# A nanobody against a TolC family protein

The target is a TolC family protein from Christiangramia, and the sequence used here may be just one domain of it. The binder is a nanobody, numbered sequentially along its chain.

Target sequence: MKLKLILLSIFLCFCTDLSSQKKLNRPSGIVGIKSIDSIVAQSFDLYDLLFDYETRIKEGELLCPEDICEVEKIFLNSENIIQEAIAAKVHFKKKNVITRTQATIHLEKAKRAVYYSRTASEKILLAQNVNYE

Starting nanobody: QVQLAESGGGLVQAGGSLRLSCAASGRTDLLLFMGWFRQAPGKERDFVAGIFWISGSTYYADSVKGRFTITRDNYKNTLYLQMDSLKPEDTAVYYCKGSYRDEARGRFSPVWGQGTLVTVSS

Here is the predicted structure of the unmutated complex.
């Protein structure tokens, strides 16, 4: 009963999501600015892990409590990285135009990945909160 | 660490409106999520609407989309549920639920309010 309800709840939550299509890819190479490259690496590390959790759920796997704890960490880290990414322009505004353009492109790809990760982690956590007493 | 108190339930005619409130107290800096659940007699407790406190992201059950609106007041640490176009099937005890960062457990923990009855008459 509870296993079917959890899977059904997660499935219903994801069936209406228009944004879950194909896997996002990391930018090739690095910018060479430590703060930007760190934001990009962290964004895609979280995204890849969360994408794996979503794939496992779609294939019918029930996440164990340790997996849910990890999804909680992904959510919190996603919020932190989003705030860092929003503020990141200060780290490259004095660089030449080629470097600023490259940093902007990589940062936008990181923002896409981490915004997706926040939403996906919220949906997973919401499904668990519905069934937990 | 965190305590919740609901208010605003009552009797209303179909098509009417009602606003529920849920005040959070204690270590409200630990809140991750607050939401509303409801339980009709003989039914399981169902999700209604929720908001992730830090991000502001809102979520609604399909049965209430377009009729119910969840909002928050960060100053008062209070969650509101505006319920419009009420139907008899909305009759239930409405529970406020929070999730907070439980420092002792190193994970998130739930907290529930005591519930408030909403009755929608035909």
């Amino acid at each position: 009963m509870k296993l079917k309800l959890i899977l059904l709840s997660i499935f219903l939550c994801f069936c209406t999501d228009l944004s879950s299509q194909k896997k996002l890819n990391r930018p090739s190479g690095i910018v060479g600015i430590k703060s930007i490259d760190s934001i990009v690496a962290q964004s895609f590390d979280l995204y890849d892990l969360l994408f794996d959790y979503e794939t496992r759920i779609k294939e019918g796997e029930l996440l164990c409590p340790e997996d849910i704890c990890e999804v909680e960490k992904i959510f919190l880290n996603s919020e932190n990285i989003i705030q860092e990414a929003i503020a990141a322009k200060v780290h490259f505004k004095k660089k030449n135009v080629i470097t600023r353009t490259q940093a902007t492109i990589h940062l936008e790809k990181a923002k896409r990945a981490v915004y997706y990760s926040r939403t996906a982690s919220e949906k997973i956590l919401l499904a668990q909160n519905v069934n937990y007493e | 660490q965190v305590q919740l108190a609901e208010s605003g339930g009552g009797l209303v005619q179909a098509g009417g409106s009602l606003r529920l409130s849920c005040a959070a107290s204690g270590r409200t800096d630990l809140l991750l999520f607050m939401g509303w659940f409801r339980q009709a007699p003989g039914k399981e407790r169902d999700f209604v609407a929720g908001i992730f406190w830090i991000s502001g992201s809102t979520y609604y059950a399909d049965s209430v989309k377009g009729r119910f609106t969840i909002t928050r007041d960060n100053y008062k640490n209070t969650l509101y549920l505006q319920m419009d176009s009420l139907k008899p099937e909305d009759t239930a005890v409405y529970y406020c639920k929070g999730s907070y960062r439980d420092e002792a457990r190193g994970r998130f923990s739930p907290v529930w309010g005591q519930g408030t009855l909403v009755t929608v008459s035909s």

The site lies mainly on two helical stretches of the target, Cys69 to Glu79 and Arg118 to Val130. It mixes the hydrophobic Phe75, Leu76, Leu125 and Leu126 with the acidic Glu72, Glu79 and Glu122. All structures and binding effects here come from computation, not from measurement.

Each round makes substitutions in the best nanobody so far, the parent, and is compared with it.

## The loops facing Glu72 and Phe75

Is predicted binding preserved, improved, or reduced when we change Leu32 to Lys and Phe108 to Leu? Sharply reduced. In the parent, CDR1's Leu32 rests on the target's Phe75, while CDR3's Phe108 lies against the target's Glu72 and hydrogen bonds to it through its own backbone. The variant has no reliable pose, so we cannot see which contact gives way.

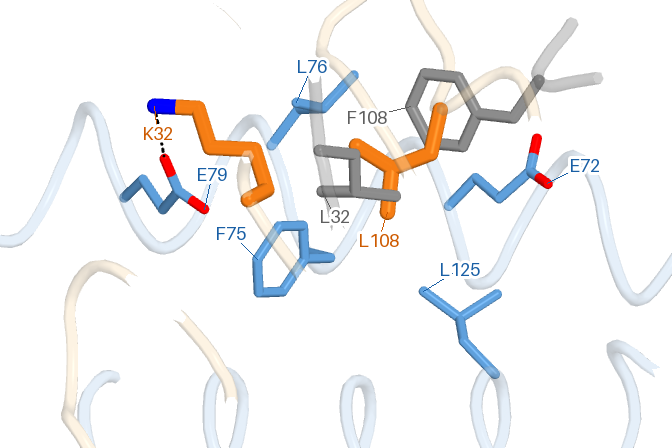
Leu32 to Lys and Phe108 to Leu near the target's Glu72, Phe75 and Glu79, with old side chains gray, new ones orange and target residues blue. Throughout, dashed lines are the polar contacts of just the one model drawn; only those that persist from model to model count as bonds in the text.

Does Leu32 to Lys, paired with Arg101 to Ala, strengthen or weaken the modelled complex? It weakens it greatly. Arg101, in CDR3, only grazes the target's Leu76 in the parent, and again no convincing pose emerges. The lysine is common to both rounds, but it has not been tried alone.

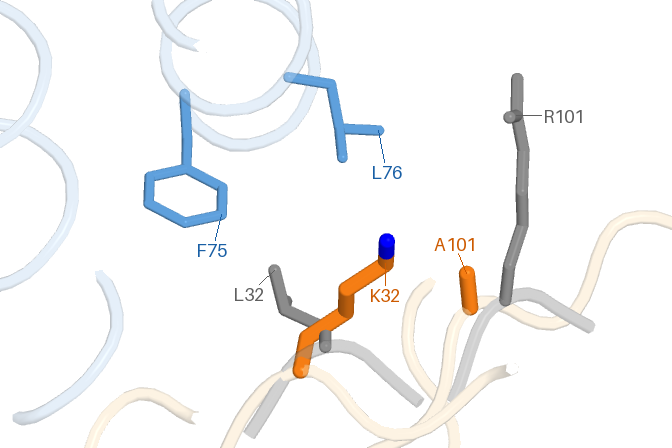
Leu32 to Lys and Arg101 to Ala, with the target's Phe75 and Leu76.

Can we order Ser99 to Leu, Glu103 to Ser and Phe108 to Leu without worrying about losing binding? No, predicted binding drops steeply. Of these CDR3 residues, Ser99 hydrogen bonds to the target's Asn129, which a leucine side chain cannot do, and Glu103 has no lasting contact. That bond may matter, but with three substitutions and no dependable pose, the cause stays open.

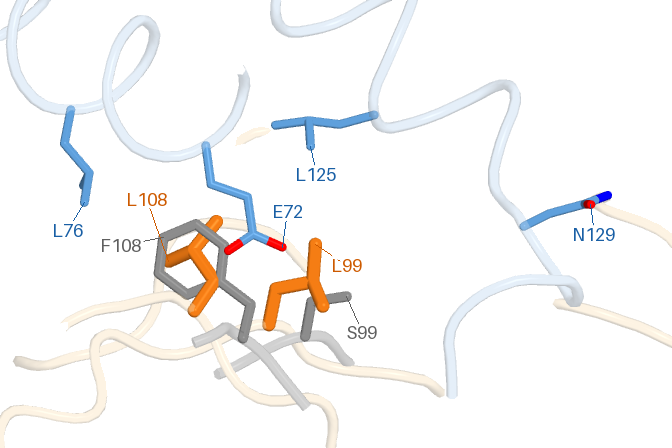
Ser99 to Leu and Phe108 to Leu, with the target's Glu72, Leu76, Leu125 and Asn129.

With Leu32 to Lys, Ile54 to Gly and Phe108 to Leu together, is predicted binding preserved, improved, or reduced? Improved, and this becomes the parent. Lys32 lies across the target's Phe75 and Leu76 and forms a salt bridge with Glu79, suiting both its hydrocarbon stem and its charged tip. Leu108 keeps the contacts with Glu72.

The pose shifts: the binder's Arg101 and Trp112 settle against the target's Leu76 and Glu133. Meanwhile its Phe37 leaves the target's Val130, Ser57 loses a hydrogen bond to Glu122, and Lys97 loses one to the backbone of Asn129.

Only Gly54, in CDR2, separates this design from the first round's. Ile54 pressed against the target's Glu79, which glycine merely brushes, so removing it plausibly makes room for the lysine.

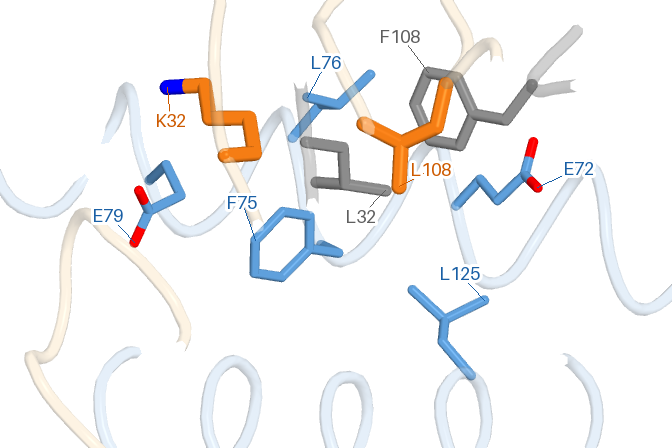
Leu32 to Lys and Phe108 to Leu, with the target's Glu72, Phe75, Leu76 and Glu79.

## CDR2 and CDR3 along the helices

Do Phe52 to Pro, Gly54 to Ser and Tyr59 to Phe strengthen or weaken the predicted complex? They weaken it severely, and no trustworthy pose remains. In the parent's CDR2, Phe52 touches the target's Phe75 and Glu122, while Tyr59 hydrogen bonds to Glu122 and covers Lys123 and Leu126. Proline removes an aromatic ring and constrains the backbone, serine adds bulk near the target's Glu79, and phenylalanine lacks tyrosine's hydroxyl. Any of these could contribute.

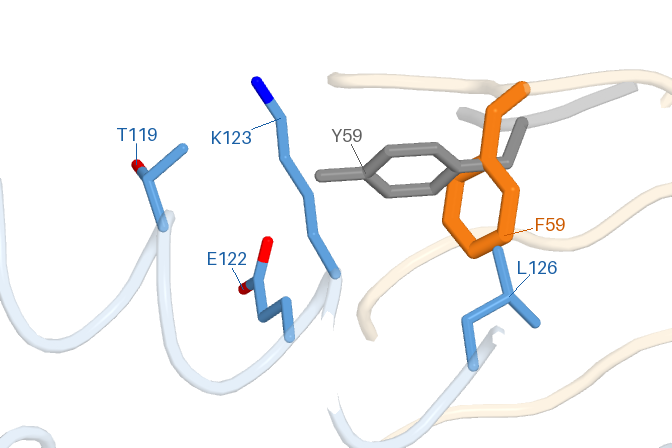
Tyr59 to Phe, laid onto the parent's pose, with the target's Glu122, Lys123 and Leu126.

Is Leu108 to Arg safe to order? No, binding is expected to fall a long way. Leu108 sits against the target's Glu72, so a positive charge might look attractive, yet the variant finds no reliable pose. The target's Phe75, Leu76 and Leu125 are also close, and this hydrophobic patch probably accepts leucine or phenylalanine more readily than a charged group.

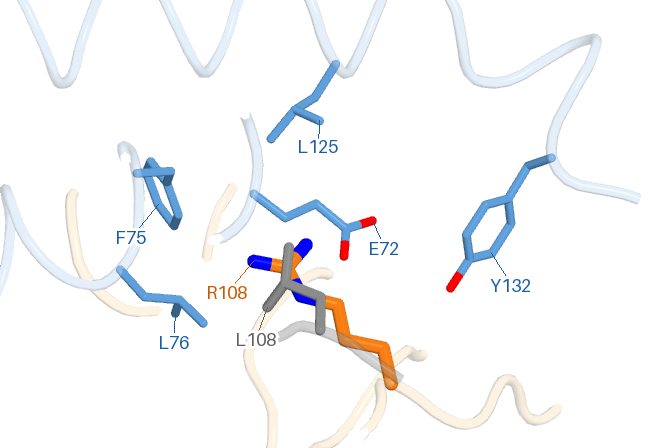
Leu108 to Arg, with the target's Glu72, Phe75, Leu76 and Leu125.

Is modelled binding preserved, improved, or reduced following Arg101 to Ala alone? Improved, so the alanine is carried forward. Arg101 leaned on the target's Leu76, which alanine hardly reaches, and the binder's Trp112 loses its contact with Glu133. Reduced contact does not explain the gain, though taking a charge away from a hydrophobic surface may help. This substitution was also part of the second round, so the surrounding sequence matters.

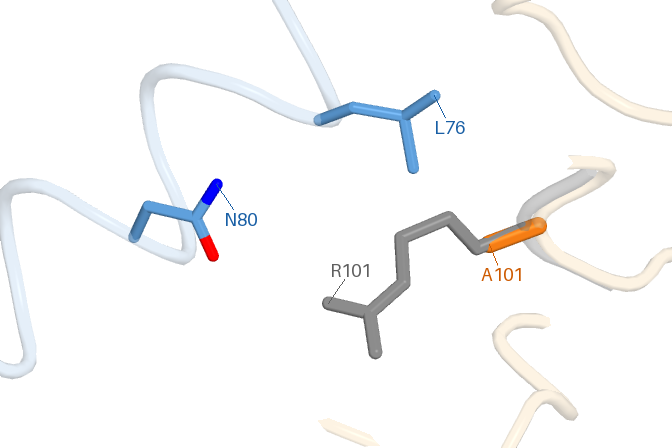
Arg101 to Ala, with the target's Leu76 and Asn80.

## Around Glu79, Glu122 and Leu126

Do Lys32 to Val and Tyr59 to Phe strengthen or weaken the computed complex? They weaken it greatly, leaving no credible pose. Valine cannot form the salt bridge to the target's Glu79, and phenylalanine cannot hydrogen bond to Glu122. A polar link is removed on each helix, and we cannot apportion the loss.

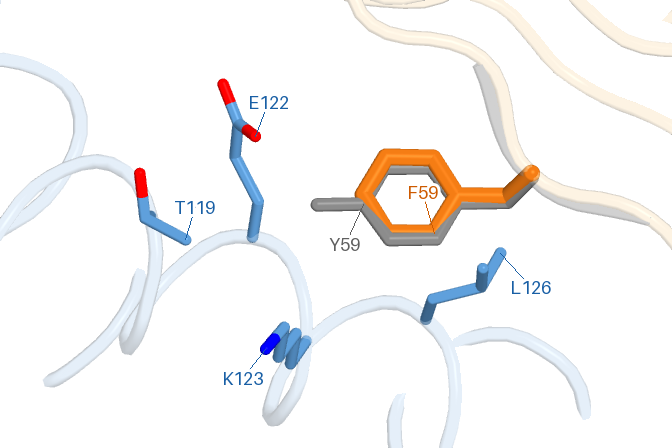
Tyr59 to Phe, superimposed on the parent's pose, with the target's Thr119, Glu122, Lys123 and Leu126.

Can we order Phe33 to Leu with Ser109 to Ala and expect to keep binding? No, the prediction is a large drop. CDR1's Phe33 rests on the target's Leu126, whereas leucine makes no steady contact, and CDR3's position 109 makes none before or after. The pose moves, separating the binder's Ser55 from the target's Arg118 and breaking the hydrogen bonds from Tyr59 to Glu122 and from Leu108 to Glu72. The lost ring is the likelier cause, although it is not isolated.

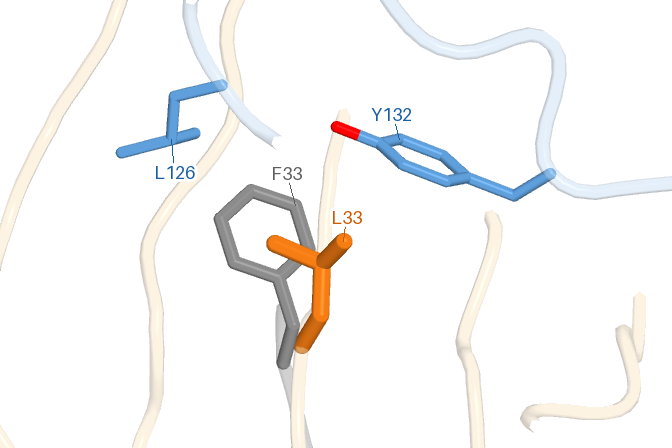
Phe33 to Leu, with the target's Leu126 and Tyr132.

After Tyr59 to Lys, is predicted binding preserved, improved, or reduced? Greatly reduced. Lysine could in principle pair with the target's Glu122, but here it touches only Leu126, giving up the hydrogen bond and the contact with Lys123. In the shifted pose, the binder's Phe52 gains the target's Leu125, but Ser55 leaves Arg118, Arg107 loses its packing on Glu72, and Leu108 loses its backbone bond. Tyrosine's rigid ring probably positions its hydroxyl in a way a flexible chain cannot match.

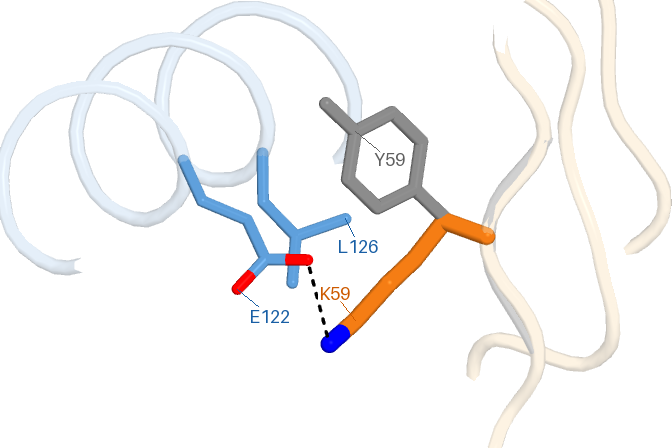
Tyr59 to Lys, with the parent laid onto the new pose and the target's Glu122 and Leu126 drawn.

## The rim and center of the interface

Do Leu30 to Ser and Trp53 to Leu strengthen or weaken the modelled complex? They strengthen it, giving us a new parent. Neither position, in CDR1 and CDR2 respectively, holds a steady contact with the target before or after, so the contacts offer no explanation. Smaller side chains might let the loops settle differently, but that is a guess, and neither substitution can take the credit alone.

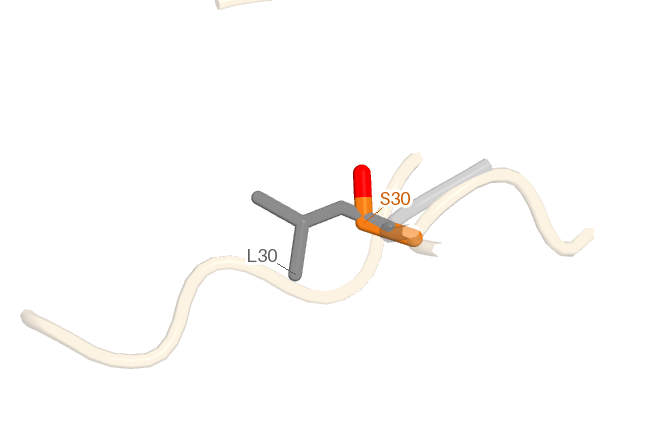
Leu30 to Ser, with no target residue close enough to be drawn.

Could we order Phe52 to Tyr, Arg107 to Gly and Leu108 to Phe without risking binding? No, predicted binding drops, though less steeply than in the earlier losses. Tyr52 keeps its contacts and adds a hydrogen bond to the backbone of the target's Glu122. Leu108 by now touches the target's Glu72, Phe75 and Leu76, and Phe108 adds Leu125 and a backbone bond to Glu72. But CDR3's Arg107 lay against the target's Cys69 and Glu72, forming a salt bridge with the latter, and glycine only skims the surface. That loss may outweigh the gains.

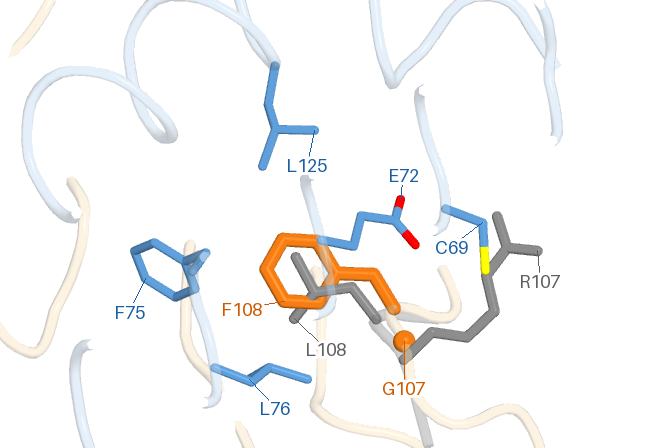
Arg107 to Gly and Leu108 to Phe, with the target's Cys69, Glu72, Phe75 and Leu76.

Is computed binding preserved, improved, or reduced by Ser55 to Tyr with Tyr59 to Met? Reduced by a wide margin, with no reliable pose. In the parent, both CDR2 residues hydrogen bond to the target's Glu122, and Ser55 also sits against Arg118. Tyrosine may be too large for serine's place, and methionine has no hydroxyl, so Glu122 plausibly loses both partners.

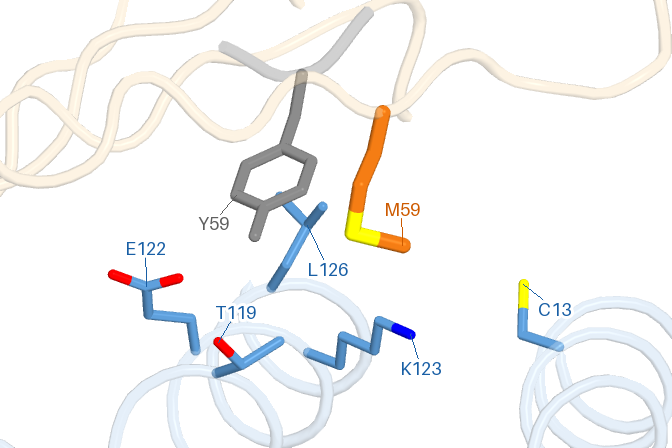
Tyr59 to Met, with the target's Thr119, Glu122, Lys123 and Leu126.

Do Phe33 to Leu and Phe52 to Tyr strengthen or weaken the predicted complex? They weaken it badly, and no convincing pose is found. The parent's two rings cover the target's Leu126, Phe75 and Glu122. Tyr52 kept its contacts in an earlier variant while Leu33 did not, so suspicion leans toward the leucine.

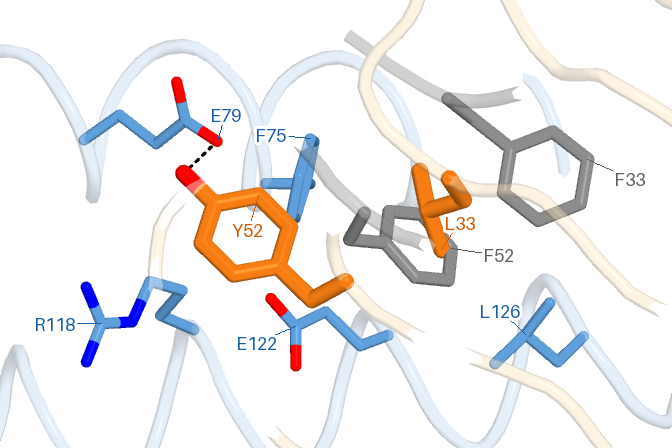
Phe33 to Leu and Phe52 to Tyr, with the target's Phe75, Glu122 and Leu126.

Can we order Phe33 to Leu, Arg107 to Ile and Leu108 to Phe without worry? No, binding is expected to drop sharply. Leu33 scarcely reaches the target's Leu126, and Ile107 touches Cys69 and Lys73 but has no salt bridge to Glu72. Phe108 again adds Leu125 and the backbone bond.

As the pose shifts, the binder's framework residue Phe47 trades the target's Leu126 for Asn129, Phe52 gains Leu125, and Ala101 settles on Leu76. However, Ser55 leaves the target's Arg118 and Tyr59 loses its bond to Glu122. The added packing apparently cannot replace the lost anchors.

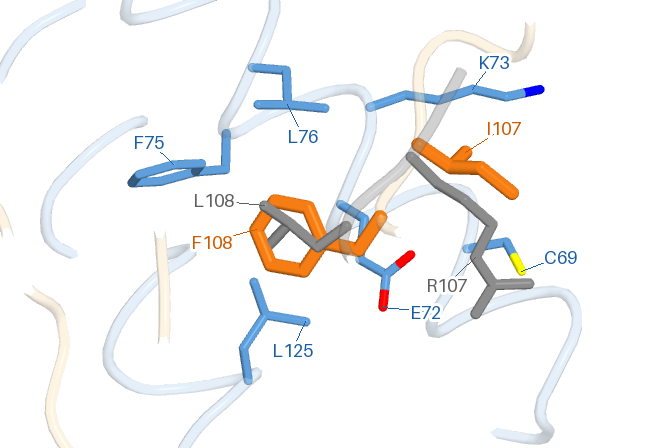
Arg107 to Ile and Leu108 to Phe, with the target's Cys69, Glu72, Lys73 and Leu125.

## The whole interface

The best design carries Leu30 to Ser, Leu32 to Lys, Trp53 to Leu, Ile54 to Gly, Arg101 to Ala and Phe108 to Leu. It is predicted to bind far better than the starting nanobody, with a confidently modelled interface.

Final nanobody: QVQLAESGGGLVQAGGSLRLSCAASGRTDSLKFMGWFRQAPGKERDFVAGIFLGSGSTYYADSVKGRFTITRDNYKNTLYLQMDSLKPEDTAVYYCKGSYADEARGRLSPVWGQGTLVTVSS

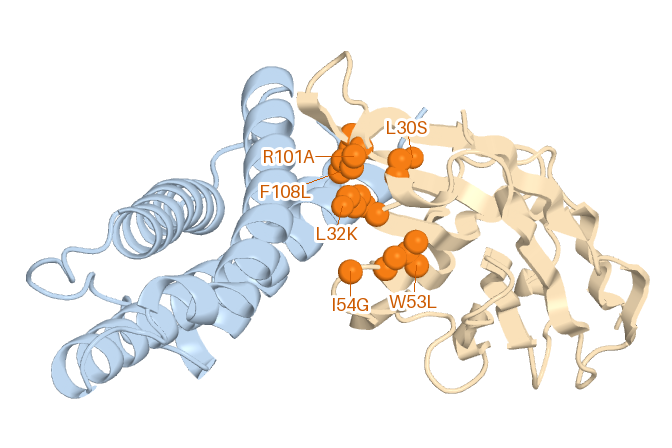
The final complex, with the target pale blue, the binder pale orange and side chains that differ from the start as orange spheres.

So what does this target want? Along its first helical stretch, the predictions favor positive partners for the glutamates: the binder's Arg107 for Glu72, and Lys32 for Glu79, provided glycine at 54 accompanies it. Between them, binder position 108 suits a hydrophobic side chain against the target's Phe75 and Leu76, and nearby 101 does better as alanine.

Along the second stretch, they favor the binder's aromatic Phe33 and Phe47 on Leu126, Phe52 spanning Phe75 and Glu122, and the hydroxyls of Ser55 and Tyr59 on Glu122. The binder's Phe37 and Lys97 hold the target's Asn129, though neither was varied.

The predictions argue most directly against arginine at binder position 108 and lysine at 59, since a nearby glutamate does not guarantee a salt bridge. Every variant that replaced Tyr59, Phe33, Phe52 or Arg107 also fared worse, so these are best kept, although only Tyr59 was tested alone.